Client: The target is a DUF1367 family protein from Hyphomicrobiales: MARKPEKPVYAFRRNGSTLVPDMDMDMRALEGVANGQLVRIEVKEFRNVGRHRAYWKMLHEMVAATECALTPERLHEVIKLETGIVDLIRLPNGMTVAIPGSISFDKMDEPEFVAFFEAAERWIAETYGWVSEREVRAA

The starting binder is a nanobody: QVQLQESGGGLVQPGGSLRLSCAASGSISSINKMGWYRQAPGKQRELVAAINLGGRTKYADSVKGRFTISRDNAKNTVYLQMNSLKPEDTAVYYCTALDTLEVRLYWGQGTQVTVSS

Here is the predicted structure of the unmutated complex.
């Protein structure tokens, strides 16, 4: 079966005994969740929420601006595979399969994520000839 | 599942040539890039060459001008022509195939290339 792609994480703030979306964009976490629906939650501190959002914004902008046929989430999976964020599985016949790994906060610290983000920018530029507004401004 | 069958490795003298072949079979309709990586003892695997469905190629700097990757789309086979071989080219060469639907990179079992007097 095809693996579901890793999706962006969204930020919530604690308000007493409740969690409230940090920004309007974080309300997307609740799309498809009906009032009263039971959900399972894992609470983790964010590394750098701004950099996390900037990464996903870059993917959305690239997909919108180019002939890329992938969704941002599928593009993310391909980028991980192409930049070496992978898990390796040895098959009985001697072949190895690399599958995309995770950028989750418990699997990757902030320096590692910075390195990944930079590798993703380079890969996108090489593959699609596209550079984000973030990269243009930094130049 | 994707199966990759490599062939063409062996022992050759410096300056010689070898041609590697890799045939892909199985669930291959979403394979859009194939290529070769190599790994020498004590070193990390490195990209040697890759080719996509449109014929666009990429080569490692160390092999440019000496190695040529090509593909036969009808046979789902890629070839690596290795000319002017050097002892530094000694490694296990792995065929790879990128499946963009399943988001997987398949690696073959590898074929040994040894360049030695």
């Amino acid at each position: 079966m095809a693996r579901k792609p890793e999706k962006p994480v969204y930020a919530f703030r604690r308000n007493g005994s409740t969690l409230v979306p940090d920004m309007d964009m974080d309300m997307r976490a609740l799309e498809g969740v009906a009032n009263g629906q039971l959900v399972r939650i894992e609470v983790k501190e964010f590394r750098n929420v701004g950099r996390h959002r900037a990464y996903w914004k870059m993917l959305h902008e690239m997909v919108a601006a180019t002939e890329c046929a992938l969704t941002p989430e599928r593009l993310h999976e391909v980028i991980k595979l192409e930049t070496g964020i992978v898990d390796l599985i040895r098959l009985p016949n001697g072949m190895t399969v690399a599958i995309p790994g995770s950028i989750s906060f418990d699997k990757m610290d902030e320096p590692e994520f910075v390195a990944f983000f930079e590798a993703a920018e380079r890969w996108i530029a090489e593959t699609y000839g596209w550079v984000s507004e973030r990269e243009v401004r930094a130049a | 599942q994707v199966q990759l069958q490599e062939s063409g490795g062996g022992l050759v003298q410096p300056g010689g040539s070898l041609r590697l072949s890799c045939a892909a079979s199985g669930s291959i309709s979403s394979i859009n890039k194939m290529g070769w990586y190599r790994q020498a003892p004590g070193k990390q695997r490195e990209l040697v060459a890759a080719i996509n469905l449109g014929g666009r190629t990429k080569y490692a700097d160390s092999v440019k001008g000496r190695f040529t990757i090509s593909r036969d789309n009808a046979k789902n086979t890629v070839y690596l022509q290795m000319n002017s071989l050097k002892p530094e080219d000694t490694a296990v060469y792995y065929c790879t195939a990128l499946d963009t639907l399943e988001v997987r990179l398949y690696w073959g079992q590898g074929t040994q290339v040894t360049v030695s007097s």

Consultant: Every structure and binding effect discussed here is computed, not measured.

Client: Does S30G in the binder's CDR1 weaken the interaction?

Consultant: No, the predicted interaction tightens greatly, and this variant becomes the parent. Neither serine nor glycine steadily touches the target, but in CDR3, L98 now meets target E82 and T100 meets target V78. Glycine's flexibility may let the loops settle differently.

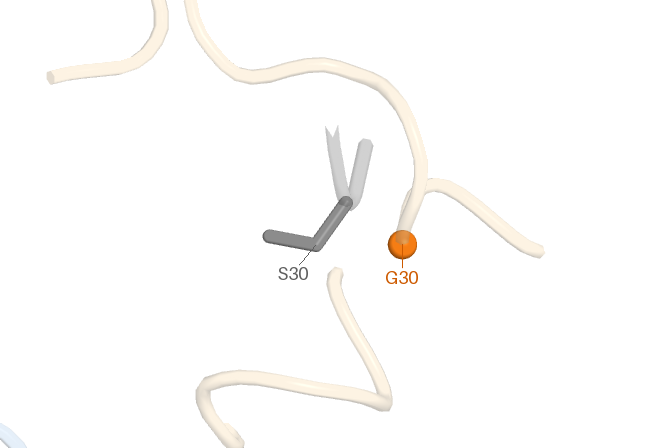
S30G, with the old side chain gray and the new residue orange; target residues, blue in close-ups, are too distant to appear. Each close-up shows one of several predicted models, with close polar atoms joined by dashes; the discussion ignores those that don't recur across predictions.

Client: Is the N52I and T100N variant worth pursuing?

Consultant: No, it is predicted to bind far worse, with no reliable pose. In the parent, N52 in CDR2 grazes target T127 and T100 rests on target V78. Asparagine may suit that valine poorly, but either edit could be responsible.

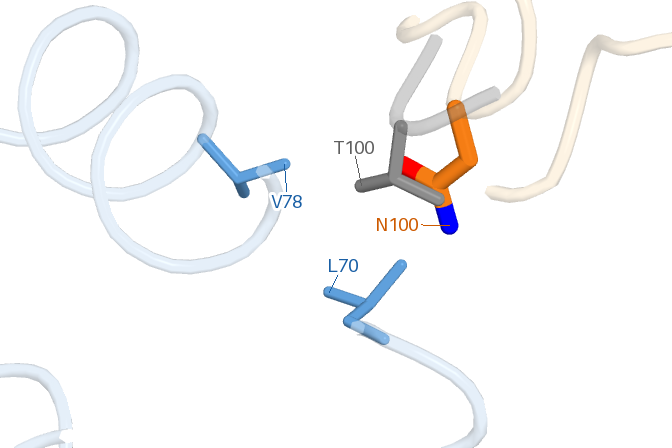
T100N beside target L70 and V78.

Client: What would you expect from L98Y?

Consultant: Expect much weaker binding. The parent's leucine lies against target E82, whereas the tyrosine variant cannot be placed with confidence. The ring may be too bulky beside this target helix.

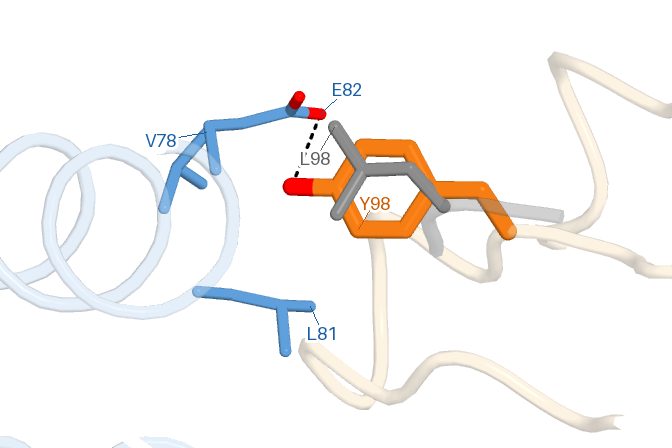
L98Y with target V78, L81 and E82.

Client: What's the binding verdict on E102Y?

Consultant: Unfavorable: far weaker predicted binding. E102 in CDR3 only brushes target A2, so its contacts don't explain why the variant lacks a dependable pose.

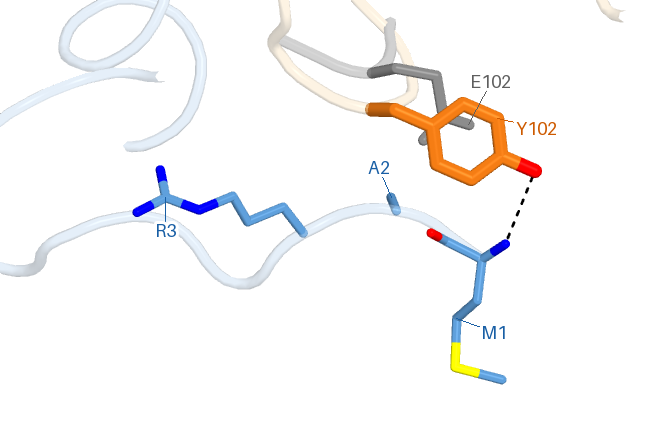
E102Y near target M1, A2 and R3.

Client: Is the K33Y and T100Y variant worse at binding than the parent?

Consultant: Yes, far worse in the prediction, and its placement is uncertain. Tyrosine cannot reproduce the salt bridge from K33 in CDR1 to target E82, and a ring replacing T100 may crowd target V78. The two effects can't be separated.

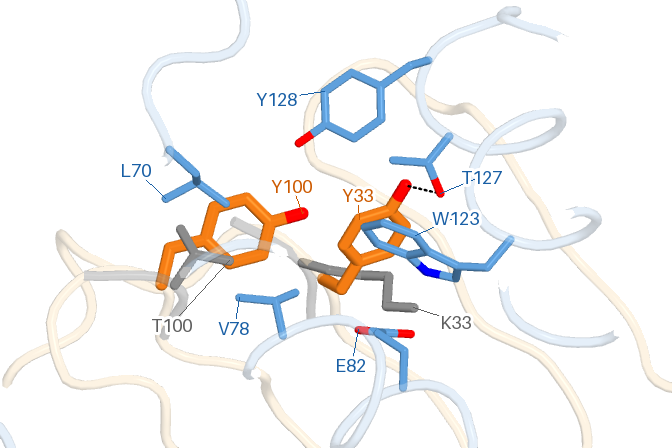
K33Y and T100Y amid target V78, E82, W123 and neighbors.

Client: Do L98S and L105W weaken the interaction?

Consultant: Yes, the modelled interaction weakens sharply, leaving no convincing pose. The parent's L98 touches target E82, while L105 lies on target L81 and forms a backbone hydrogen bond with target A98. Shrinking one leucine while enlarging the other may spoil the fit of CDR3.

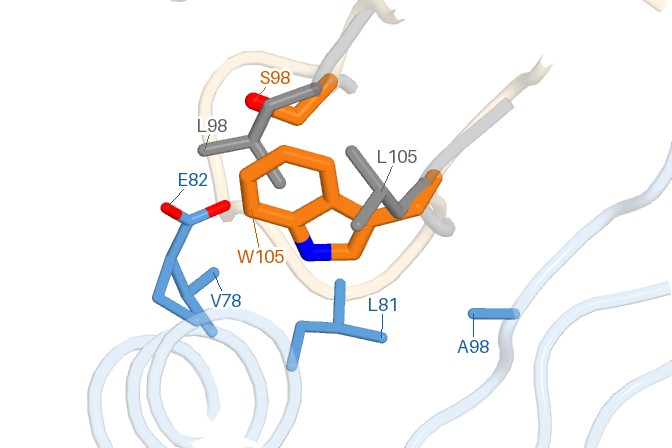
L98S and L105W overlaid on the parent's pose, with target V78, L81, E82 and A98.

Client: Is the L105K variant worth pursuing?

Consultant: No, it is predicted to bind worse. Lysine keeps the backbone bond to target A98 and gains a salt bridge to target E82, but gives up the contact with target L81. The charge pair apparently doesn't repay that lost nonpolar packing.

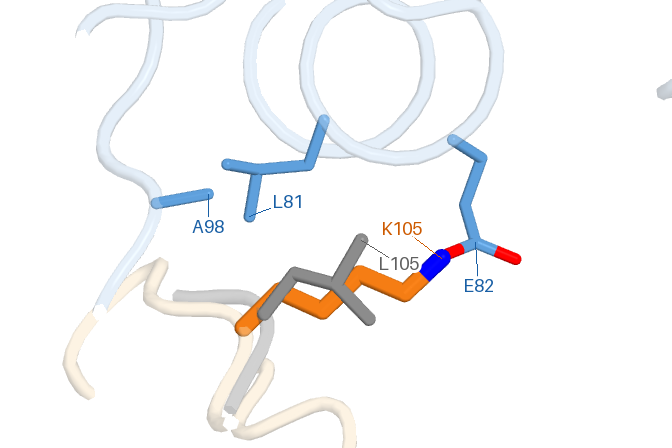
L105K with target L81, E82 and A98.

Client: What would you expect from L98N with V103M?

Consultant: Expect much weaker binding, with no trustworthy pose. The parent's V103 nestles among target R74, E77, V78, L81 and P100, and L98 meets target E82. A longer methionine might fit badly, or a polar asparagine might replace leucine poorly.

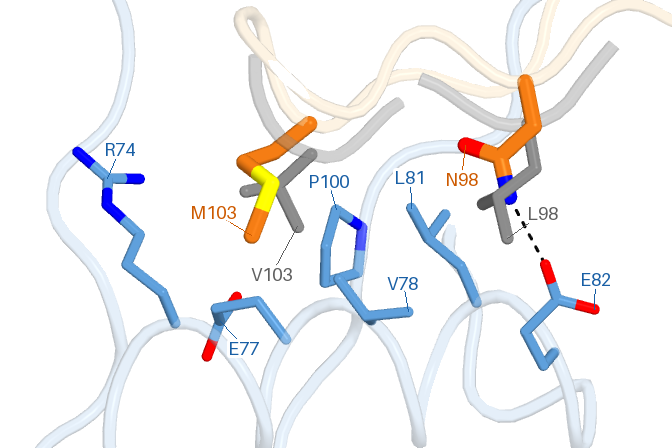
L98N and V103M among target R74, E77, V78, L81, E82 and P100.

Client: What's the verdict on V103L with L105K?

Consultant: Favorable: stronger predicted binding, so both edits join S30G in the parent. L103 leans only on target R74 and E77. K105 now keeps leucine's contact with target L81 while also bridging to target E82 and holding the backbone bond to target A98. Lysine suits this spot by offering both a hydrocarbon stem and a charged tip.

Nearby, L98 gains contact with target L81, T100 leaves target V78, and the backbones of T100 and L101 hydrogen-bond to target R74. Since L105K alone hurts, V103L makes the difference here, perhaps by reseating the loop. Its effect without the lysine is unknown.

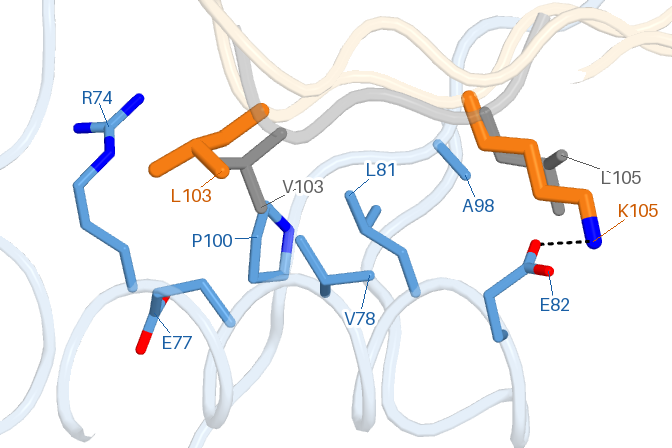
V103L and L105K with target R74, E77, L81, E82, A98 and neighbors.

Client: Is the L98Y and Y106F variant worse than this parent?

Consultant: Yes, computed binding is far worse, and no clear pose emerges. The parent's L98 sits against target L81 and E82, and Y106 against target M95 and V97. L98Y already hurts alone in the earlier parent, so this says little about removing Y106's hydroxyl.

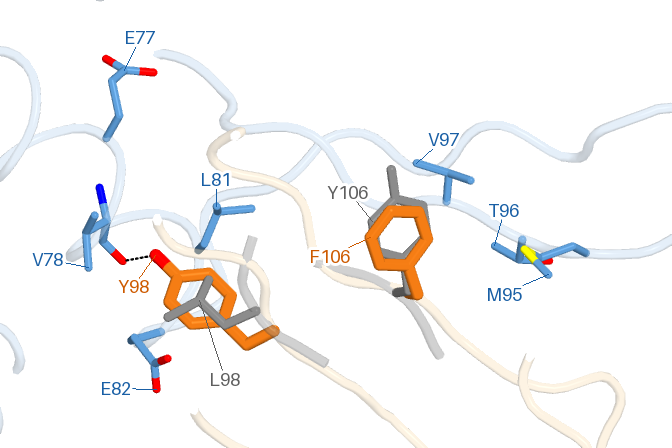
L98Y and Y106F with target L81, E82, M95, V97 and neighbors.

Client: Do L98Y and K105Q weaken the interaction?

Consultant: Yes, the prediction is much weaker, without a reliable placement. Neutral glutamine cannot keep K105's salt bridge to target E82, and tyrosine may again be too large where L98 meets target L81 and E82.

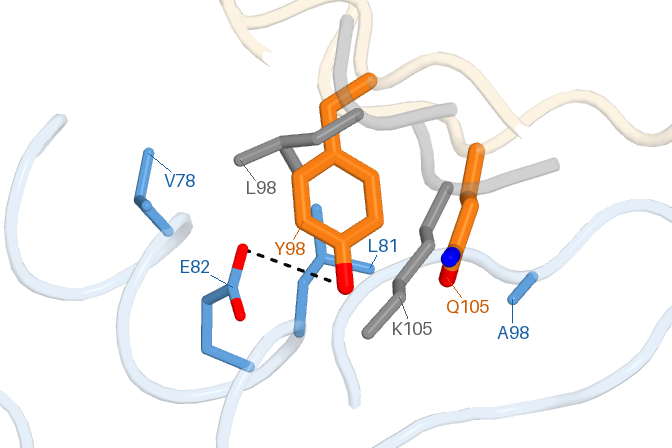
L98Y and K105Q beside target V78, L81, E82 and A98.

Client: What would you expect from L98Y with L103E?

Consultant: Expect far weaker binding; the pose is unresolved. L103 rests on target R74 and E77, and glutamate could be repelled by the latter. However, L98Y beside target L81 and E82 might account for the loss by itself.

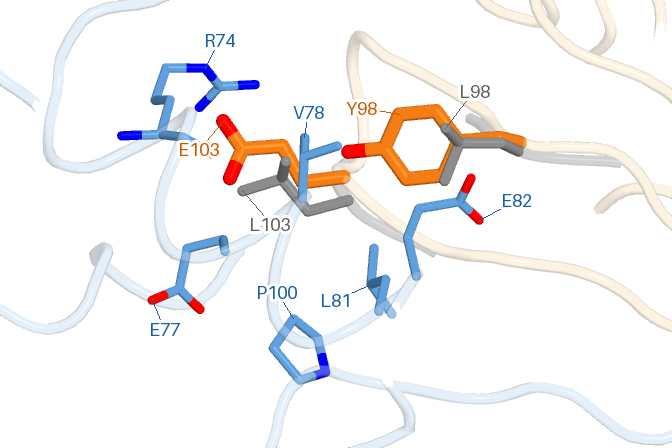
L98Y and L103E overlaid on the parent's pose, with target R74, E77, L81, E82 and neighbors.

Client: What's the verdict on K58N with R104I?

Consultant: Indifferent: no real change in predicted binding, so the parent stays. In CDR2, K58's salt bridge to target E126 fades to a light touch. R104 lies along target V97 and I99, whereas isoleucine only skims target R3, L81, A98 and I99. A new hydrogen bond from L103's backbone to target R3 may compensate.

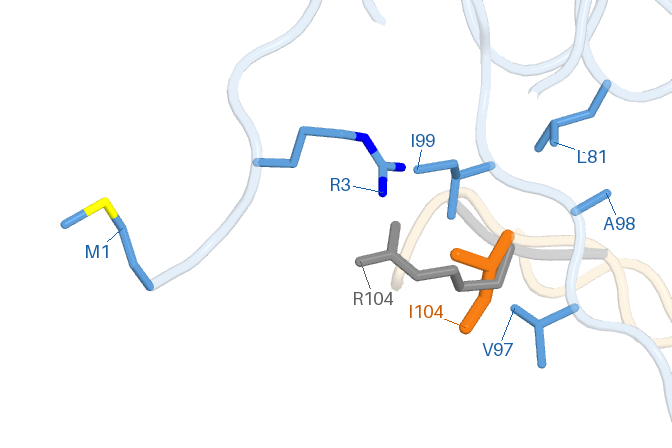
R104I with target R3, L81, V97, A98 and I99.

Client: Is R104I alone worse than the parent?

Consultant: Yes, it is predicted to bind worse. Isoleucine keeps contact with target V97 but loses target I99, suggesting that arginine's length helps span the strand. K58N therefore seems to offset this loss in the paired variant, so the bridge to target E126 may be dispensable.

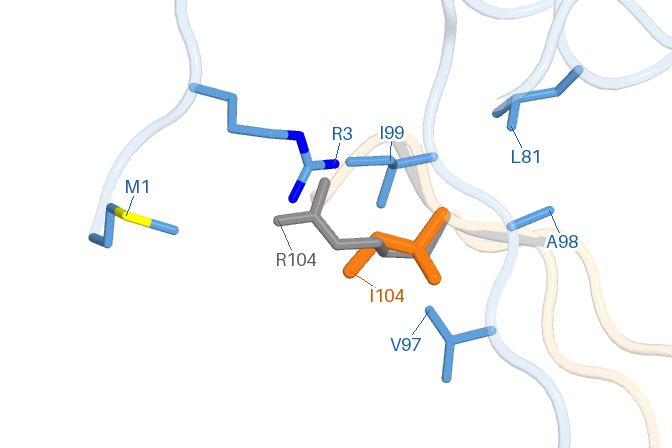
R104I as a single edit, near target V97, I99 and neighbors.

Client: Do K58R and K105Q weaken the interaction?

Consultant: Yes, the computed interaction weakens greatly. R58 hardly reaches target E126. Q105 retains the backbone bond to target A98 but loses target L81 and E82, and framework Q3 loses its hydrogen bond to target N93. Both lysines' salt bridges vanish, so neither edit takes sole blame.

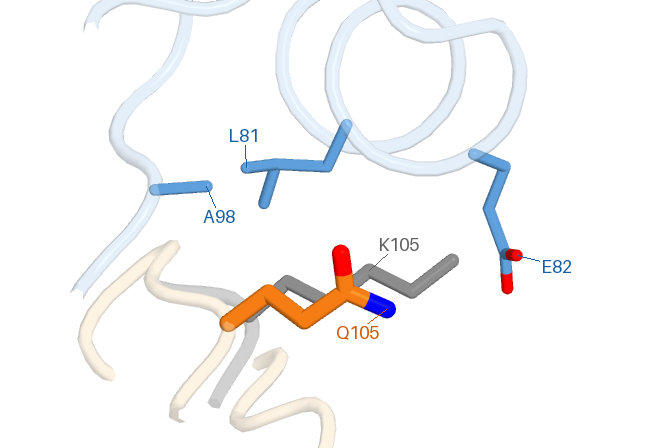
K105Q with target L81, E82 and A98.

Client: Is the R104Y and Y106W variant worth pursuing?

Consultant: No, it is expected to bind far worse, and it finds no settled pose. The parent's R104 and Y106 cover target M95, V97 and I99. Bulkier rings may disturb the backbone pairing along that strand.

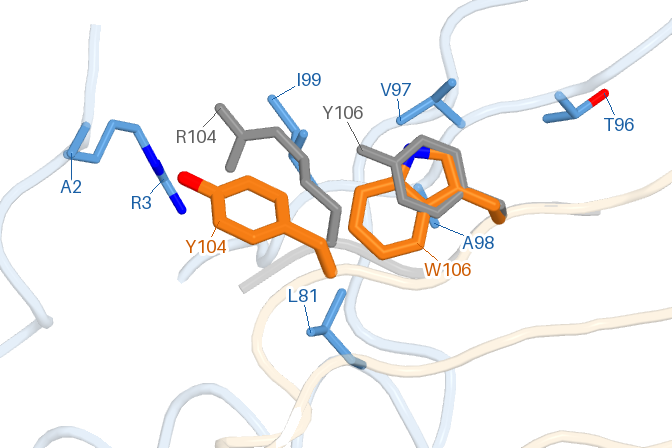
R104Y and Y106W overlaid on the parent's pose, with target T96, V97, A98, I99 and neighbors.

Client: What would you expect from K33Y with K58D?

Consultant: Expect much weaker binding and an uncertain pose. These lysines pair with target E82 and E126, respectively. Both positive charges disappear, and aspartate may also repel target E126.

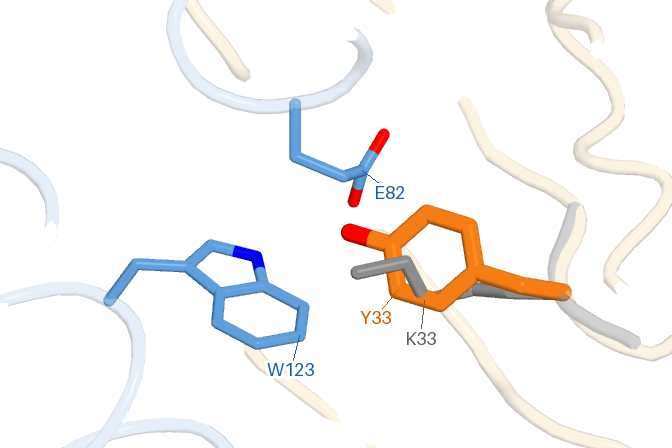
K33Y overlaid on the parent's pose, beside target E82 and W123.

Client: What's the verdict on K33R with L53T?

Consultant: Indifferent: predicted binding is about the same, and the parent stays. Arginine preserves the salt bridge to target E82, suggesting that either positive side chain serves. Position 53 in CDR2 makes no lasting contact as leucine or threonine.

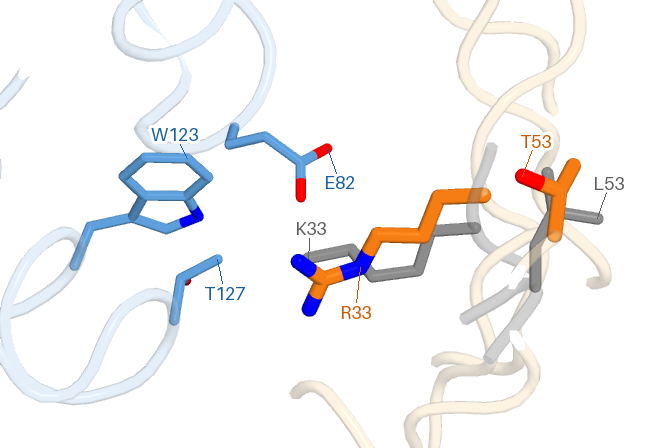
K33R and L53T with target E82, W123 and T127.

Client: Which design comes out best overall?

Consultant: The one carrying S30G, V103L and L105K: QVQLQESGGGLVQPGGSLRLSCAASGSISGINKMGWYRQAPGKQRELVAAINLGGRTKYADSVKGRFTISRDNAKNTVYLQMNSLKPEDTAVYYCTALDTLELRKYWGQGTQVTVSS

It is predicted to bind far better than the starting nanobody, with moderate confidence in the modelled interface.

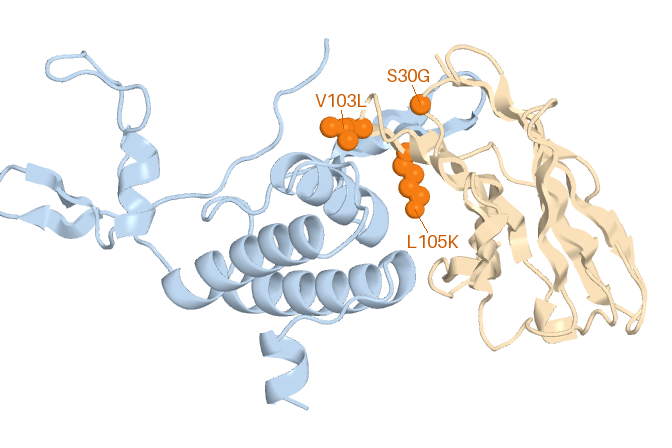
The whole final complex, with the target pale blue, the binder pale orange and the changed side chains as orange spheres.

Client: What does this target want from a binder?

Consultant: The predictions favor backbone pairing with its strand, from binder K105 and W107 to target A98 and T96. Alongside, long R104 and aromatic Y106 cover target M95, V97 and I99, while framework Q3, L4 and Q109 engage target N93 to M95.

Against the helix spanning target R74 to E82, they favor leucine at binder position 98, a positive charge at 33, and leucine at 103 together with lysine at 105, which combines packing with a salt bridge. Glycine at 30 helps, apparently indirectly. Binder R56 and K58 reach target E126, though asparagine at 58 is tolerated alongside R104I.

They disfavor tyrosine at binder positions 98 and 102, and R104I or L105K alone. Every variant that replaces L98, removes the charge at 33, puts glutamine at 105 or alters T100 or Y106 also fares badly, although most of that evidence comes from paired edits.